The starting design is a 72-residue minibinder that lays two helices against its target, an RNA polymerase sigma-70 region 4 domain-containing protein from Helcococcus. Nothing here has been tested at the bench: all structures and effects on binding are model predictions.

Target: MTFDEVKQWLNRAYKIDELIQLDKKKIQEWNELATSIGSFSNSEKVQSSINTETTFVNKLFKKDEAIEKYNQRIIERYNIKEEIDEVINSIDDNEIVIVLSYRYLEFLSFRKIATLIYSNKSTVQRLHEKGIREVEKILGQRGTLTCDNIVL

Starting design: GKERKKELKKLFKKAAKLYKKREKKFKKAEKKKENGGSPRDEYNYEIEKENFKESKKTFKKFKKKFIKALKQ

Structure prediction before any mutation:
């Protein structure tokens, strides 16, 4: 398994928090729409209430289907993030864990990482390289890396 | 009348189906949260809790409407 293939596997978390937030926003939009629908359908003054009540229930089912779709995507994205976090944190060297966590869970630059750990860019690059090799060993032992697992 | 009773029965049955679905999913999410409480499990619990609360409210609303229609 190449150095670049391991990096690609770790990079699956790139923008994943942003994608989760976008799907959460879609769920919020559906919930706000349903609240508006519920307010109108609960009006006691609607004499053609059976058509309004049918519309309310049908829209509630449509909302339920949409939210389930977005929730499934969010759960899958949490699964990816948790997998990467677990692999990084299984490494026995705490400095490597810190560097890989900043790099692949927060996506900070090597320069920023060096500042945060009171070091220099060369040291961060060396720790990063060692970290990629440690991740390769872990993934090889688990049989995790295939072409299907790398392509998300 | 008869048409109103018939349509309210259909709406009550649909609301009951949704409530039963959401109850099952909420109970599963609750168990997973209690067993580990990962961020994924906590997120899913909150979503299923809100969905279950809404389905329960809708079920009670249409049950009441249908029972009232039966007493005409």

The binder's first helix runs from target Ile50 past Val57 and Phe61 to the acidic Asp64 and Glu68. Its second stretches from around target Tyr78 back to Glu53. All mutations are in the binder, and each mutant is compared with the working design, the best so far.

Problem: Leu11 rests on target Glu53, Thr54 and Val57, Ile47 grazes target Ile27, Ile67 and Asn71, and Lys65 pairs with Glu53. What do Leu11Ile, Ile47Val and Lys65Ala do?

Solution: The calculation disfavors the mutant and cannot place it reliably. Isoleucine's branching may fit poorly, and alanine cannot form a salt bridge.

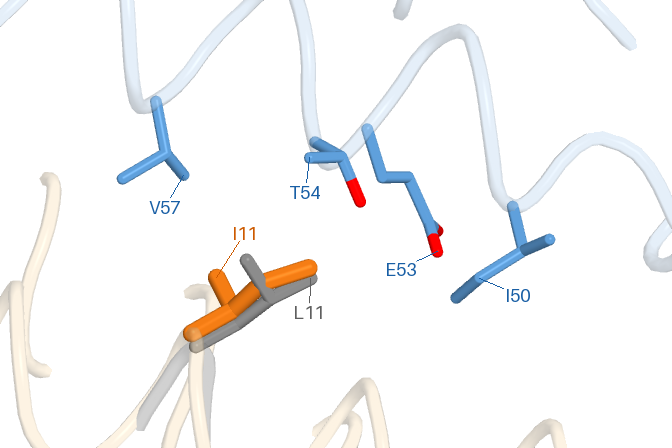
Leu11Ile beside target Ile50, Glu53, Thr54 and Val57, with the old side chain gray, the new one orange and target residues blue. The close-ups each come from a single predicted structure, whose polar contacts are dashed; some don't hold up in repeat predictions, and the text doesn't count them.

Problem: Glu7 touches target Ile50, while Arg40 meets target Ile75, Tyr78, Asn79 and Glu82. How do Glu7Leu and Arg40Ala fare?

Solution: The calculation is indifferent, so the working design stays. Leu7 still touches Ile50, but Ala40 gives up arginine's hydrogen bond and salt bridge, which may be dispensable or offset by the leucine.

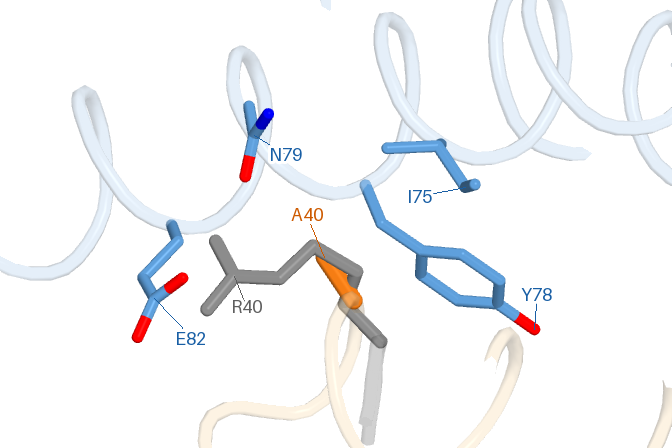
Arg40Ala near target Ile75, Tyr78, Asn79 and Glu82.

Problem: Glu7 lies against target Ile50, and Leu18 against target Phe61 and Asp64. What about Glu7Asp with Leu18Pro?

Solution: This pair is strongly disfavored, with no dependable pose. Proline is the likelier cause, since it removes a hydrophobic contact and can kink the helix.

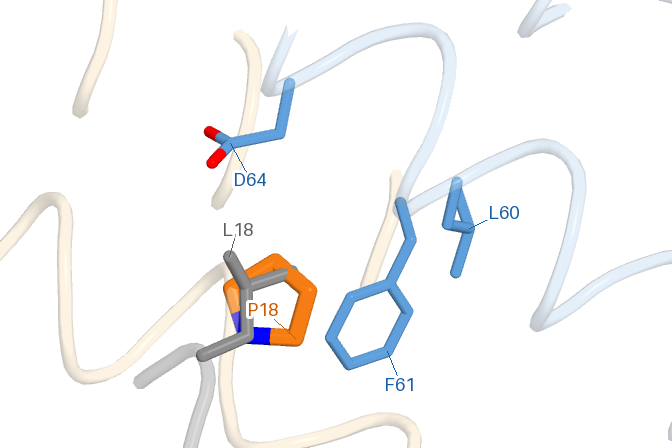
Leu18Pro near target Leu60, Phe61 and Asp64.

Problem: Leu8 touches target Ile50, and Lys61 just brushes target Ser41 and Asn42. What follows from Leu8Tyr and Lys61Tyr?

Solution: The calculation favors this mutant, which becomes the working design. Tyr8 sits on Ile50, Tyr61 sits on Ser41, and both hydrogen-bond to target Glu53. Tyrosine probably suits this mixed surface because its ring covers nonpolar atoms while its hydroxyl reaches the carboxylate.

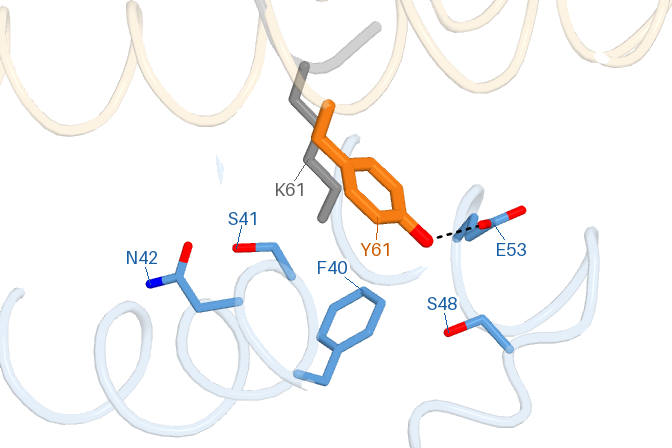
Lys61Tyr among target Phe40, Ser41, Asn42, Ser48 and Glu53.

Problem: Lys14 lies across target Val57 and Phe61, Arg22 pairs with target Asp64, and Phe62 contacts target Glu53, Phe56 and Val57. How do Lys14Arg, Arg22Lys and Phe62His compare?

Solution: They are heavily disfavored, and the binder's placement becomes uncertain. The first two conserve charge, so suspicion falls on putting polar histidine against a largely hydrophobic patch.

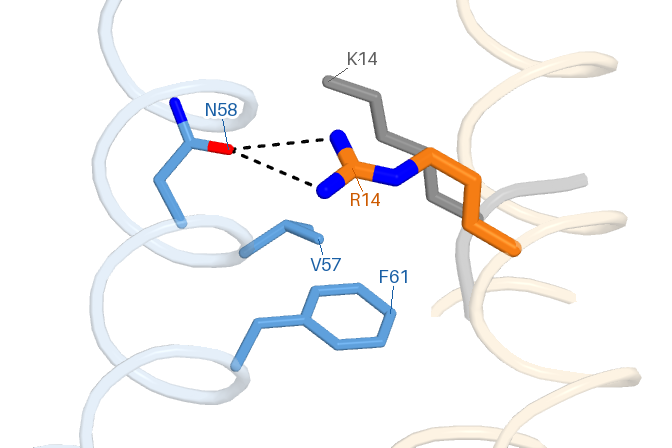
Lys14Arg beside target Val57, Asn58 and Phe61.

Problem: Leu18 nestles against target Leu60, Phe61 and Asp64, and Tyr61 meets target Ser41 and Glu53. What comes of Leu18Phe and Tyr61His?

Solution: The calculation disfavors them by a wide margin. The binder shifts, with Phe18 landing on target Trp30 and Leu33, although His61 keeps a hydrogen bond to Glu53. The larger ring at 18 may not fit leucine's old place.

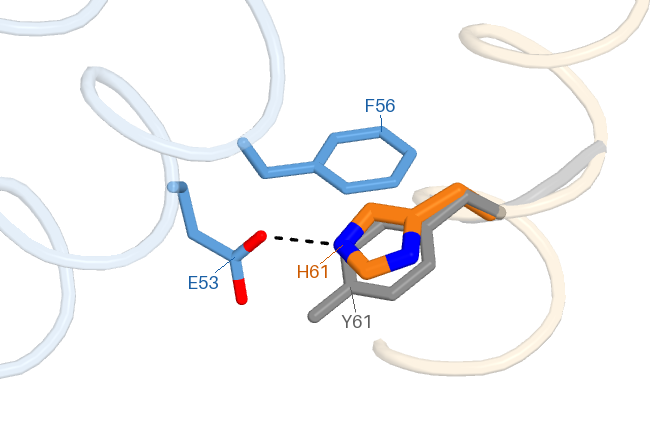
Tyr61His near target Glu53 and Phe56, with the old binder overlaid on the mutant's pose.

Problem: Leu18 and Glu54 both touch target Leu60, and Glu54 pairs with target Lys63. What happens with Leu18Lys and Glu54Arg?

Solution: The mutant is strongly disfavored and finds no convincing pose. Lysine brings charge to a hydrophobic spot, while arginine may repel Lys63.

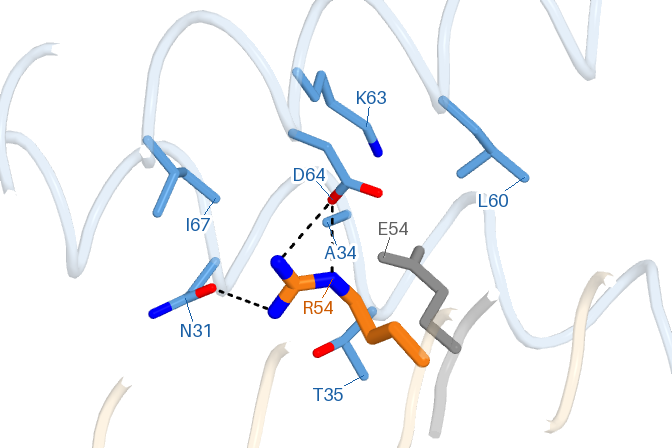
Glu54Arg among target Asn31, Ala34, Thr35, Leu60, Lys63, Asp64 and Ile67.

Problem: Arg40 hydrogen-bonds to target Asn79 and pairs with target Glu82, while Glu50 has no lasting partner. Where do Arg40Lys and Glu50Tyr lead?

Solution: Favored by the calculation, both carry forward. Lys40 preserves those polar links, Tyr50 reaches target Asn31, and binder Tyr43 settles against target Asn71 and Tyr78. The added packing may outweigh the salt bridge that binder Glu54 loses.

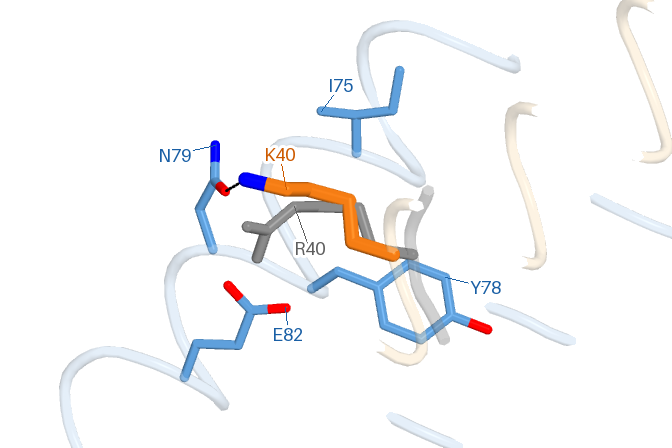
Arg40Lys near target Ile75, Tyr78, Asn79 and Glu82.

Problem: Glu3 makes no regular contact, Lys14 covers target Val57 and Phe61, and Asn44 touches target Ile75. What do Glu3Tyr, Lys14Arg and Asn44Leu bring?

Solution: This trio is favored and joins the working design. Tyr3 and binder Arg4 now reach target Ile50, Arg14 adds a hydrogen bond to target Asn58, and Leu44 gives Ile75 a nonpolar partner. Any could contribute, and Lys14Arg now looks an unlikely cause of the earlier setback.

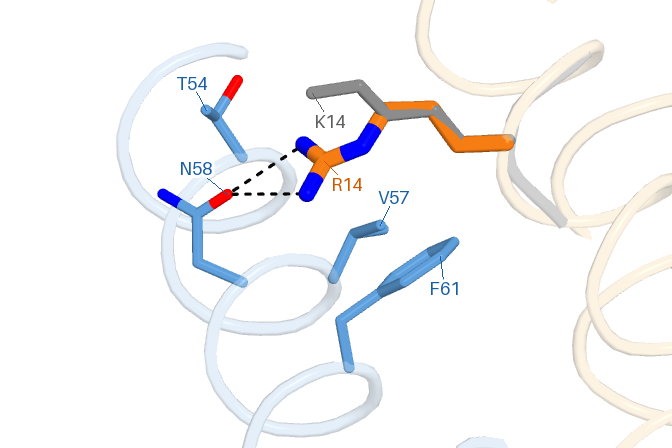
Lys14Arg beside target Thr54, Val57, Asn58 and Phe61.

Problem: Tyr61 contacts target Ile37, Phe40 and Ser41 and hydrogen-bonds to target Glu53, while Phe62 rests on Glu53 and target Val57. How do Tyr61Phe and Phe62Asn perform?

Solution: The calculation sharply disfavors them and offers no trustworthy pose. Position 61 loses its hydroxyl and 62 its hydrophobic ring, and either loss could matter.

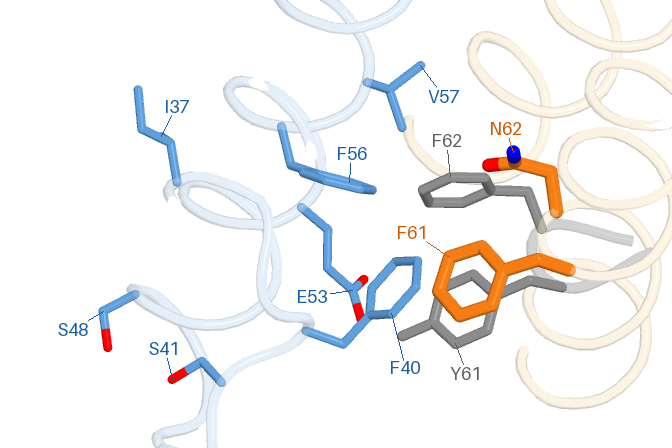
Tyr61Phe and Phe62Asn among target Ile37, Phe40, Ser41, Ser48, Glu53, Phe56 and Val57.

Problem: Leu11 sits on target Glu53, Thr54 and Val57, while Tyr43 lies against target Lys24, Ile74 and Tyr78 and hydrogen-bonds to target Asn71. What of Leu11Tyr and Tyr43Lys?

Solution: These are strongly disfavored, leaving the pose unresolved. Tyrosine may crowd position 11, and lysine trades a well-packed ring for a positive charge near Lys24.

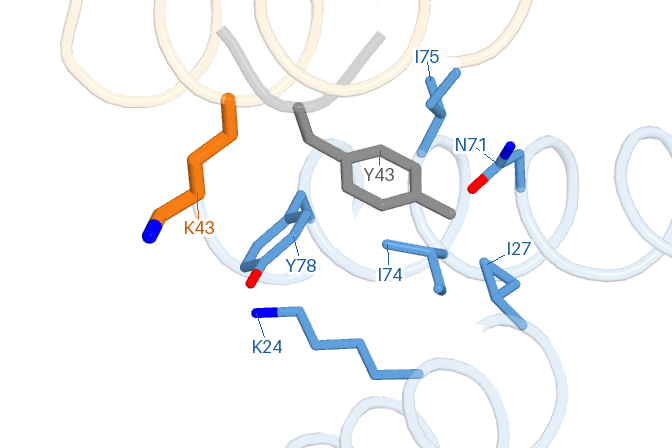
Tyr43Lys among target Lys24, Ile27, Asn71, Ile74, Ile75 and Tyr78.

Problem: Glu48 sits near the like-charged target Glu68, and Lys57 touches target Ile37. What is the effect of Glu48Met and Lys57Arg?

Solution: The calculation has no real preference, and neither is kept. Met48 removes the unfavorable charge but only skims target Asn71, while Arg57 grazes target Ser36 and Ile37. Both positions seem peripheral.

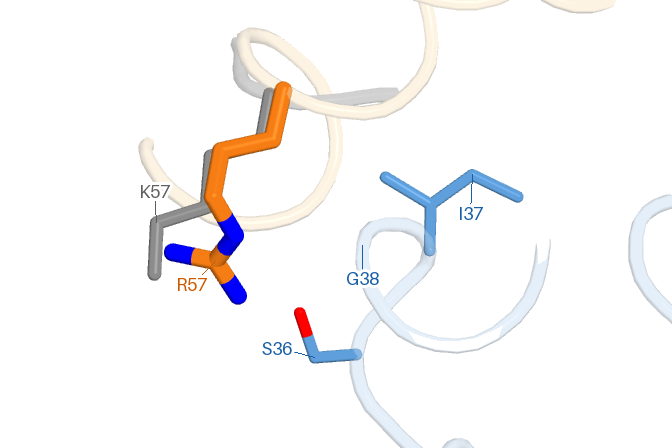
Lys57Arg near target Ser36, Ile37 and Gly38.

Problem: Pro39 touches target Tyr78, while Tyr43 and Glu54 hydrogen-bond to target Asn71 and Ser36, respectively. How do Pro39Leu, Tyr43Phe and Glu54Met do?

Solution: The mutant is disfavored. Phe43 keeps most of its ring contacts but loses Asn71, and neither Leu39 nor Met54 finds a stable partner. The missing hydroxyl is one plausible cause.

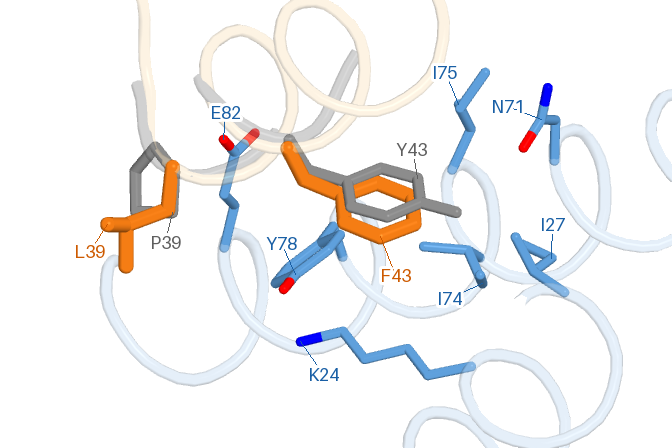
Tyr43Phe and Pro39Leu among target Lys24, Ile27, Asn71, Ile74, Ile75, Tyr78 and Glu82.

Problem: Lys21 and Arg22 form salt bridges with target Asp64 and Glu68, and Glu54 bonds to target Ser36. What results from Lys21Arg, Arg22Pro and Glu54Gln?

Solution: The mutant is neither favored nor disfavored, and is set aside. None of the new residues holds a consistent contact, suggesting that the old links contribute little. The contacts do not explain why proline is tolerated here.

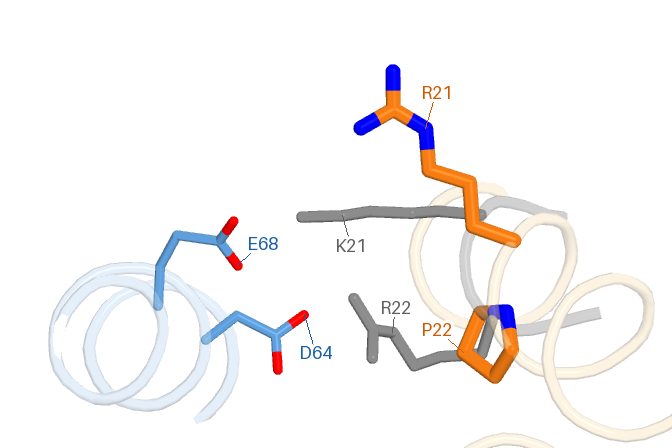
Lys21Arg and Arg22Pro near target Asp64 and Glu68.

Problem: Arg22 pairs with target Asp64 and Glu68, and Glu48 is close to Glu68. What about Arg22Met with Glu48Asp?

Solution: The calculation sees little difference, so the working design stands. Met22 only brushes Asp64, and Asp48 stays clear of the target. Again, Arg22 appears replaceable.

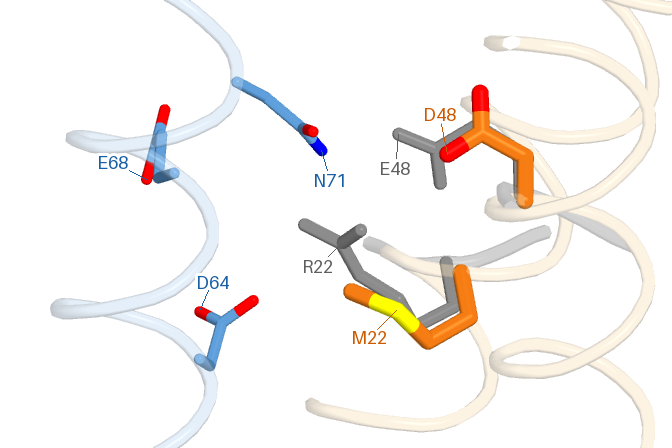
Arg22Met and Glu48Asp near target Asp64, Glu68 and Asn71.

Problem: Glu7 touches target Ile50, and Tyr50 now only grazes target Asn31. How do Glu7Val and Tyr50Gln compare?

Solution: They come out about even and are not adopted. Val7 and Gln50 make much the same contacts as their predecessors, so neither site seems selective.

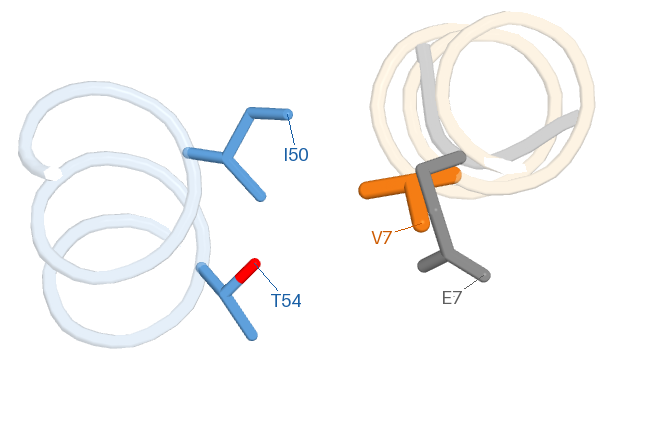
Glu7Val beside target Ile50 and Thr54.

Problem: Pro39 rests on target Tyr78, and Asn51 lightly touches target Ile67. What do Pro39Glu and Asn51Glu do?

Solution: The calculation favors the pair, and both are kept. Glu39 stays on Tyr78 and pairs with target Lys81, while Glu51 pairs with target Lys63 and hydrogen-bonds to target Asn31. Matching these positive charges probably explains the gain.

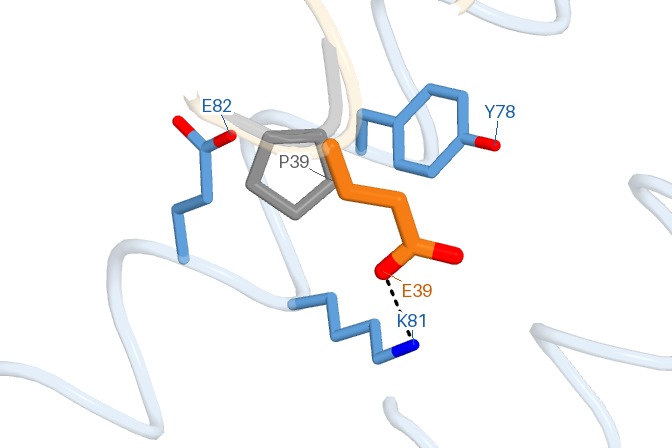
Pro39Glu near target Tyr78, Lys81 and Glu82.

That mutant is the best overall, and the calculation strongly favors it over the start, with a confidently predicted interface. It carries Glu3Tyr, Leu8Tyr, Lys14Arg, Pro39Glu, Arg40Lys, Asn44Leu, Glu50Tyr, Asn51Glu and Lys61Tyr.

Final design: GKYRKKEYKKLFKRAAKLYKKREKKFKKAEKKKENGGSEKDEYLYEIEKYEFKESKKTFKYFKKKFIKALKQ

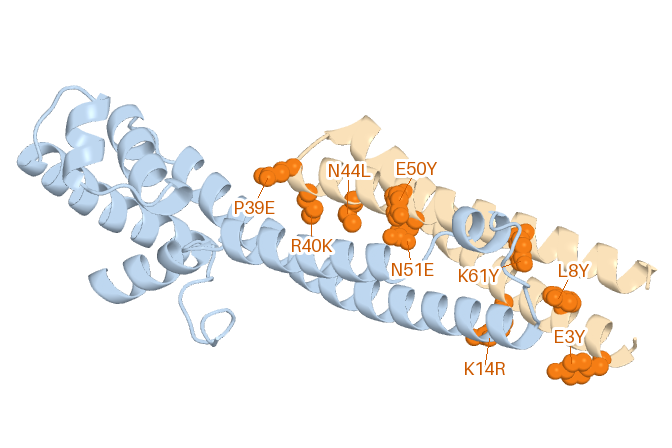
The final complex, with the target pale blue, the binder pale orange and side chains that differ from the start as orange spheres.

The predictions favor a hydrophobic core of binder Leu11, Leu18 and Phe62 along target Phe56, Val57, Leu60 and Phe61. They also favor tyrosines that both pack and hydrogen-bond: binder 8 and 61 at target Glu53, and binder 43 at target Asn71. Around these, the favored designs cover target Ile50 and Ile75, reach target Asn58 with binder Arg14, and offer glutamates at binder 39 and 51 to target Lys81 and Lys63. Binder positions 7, 22, 48 and 50 look forgiving.

The changes to avoid, by these predictions, are reshaping Leu11 or Leu18, putting polar residues at binder 18 or 62, and replacing Tyr43 or Tyr61. Because the mutations always came in groups, each of these preferences remains an inference.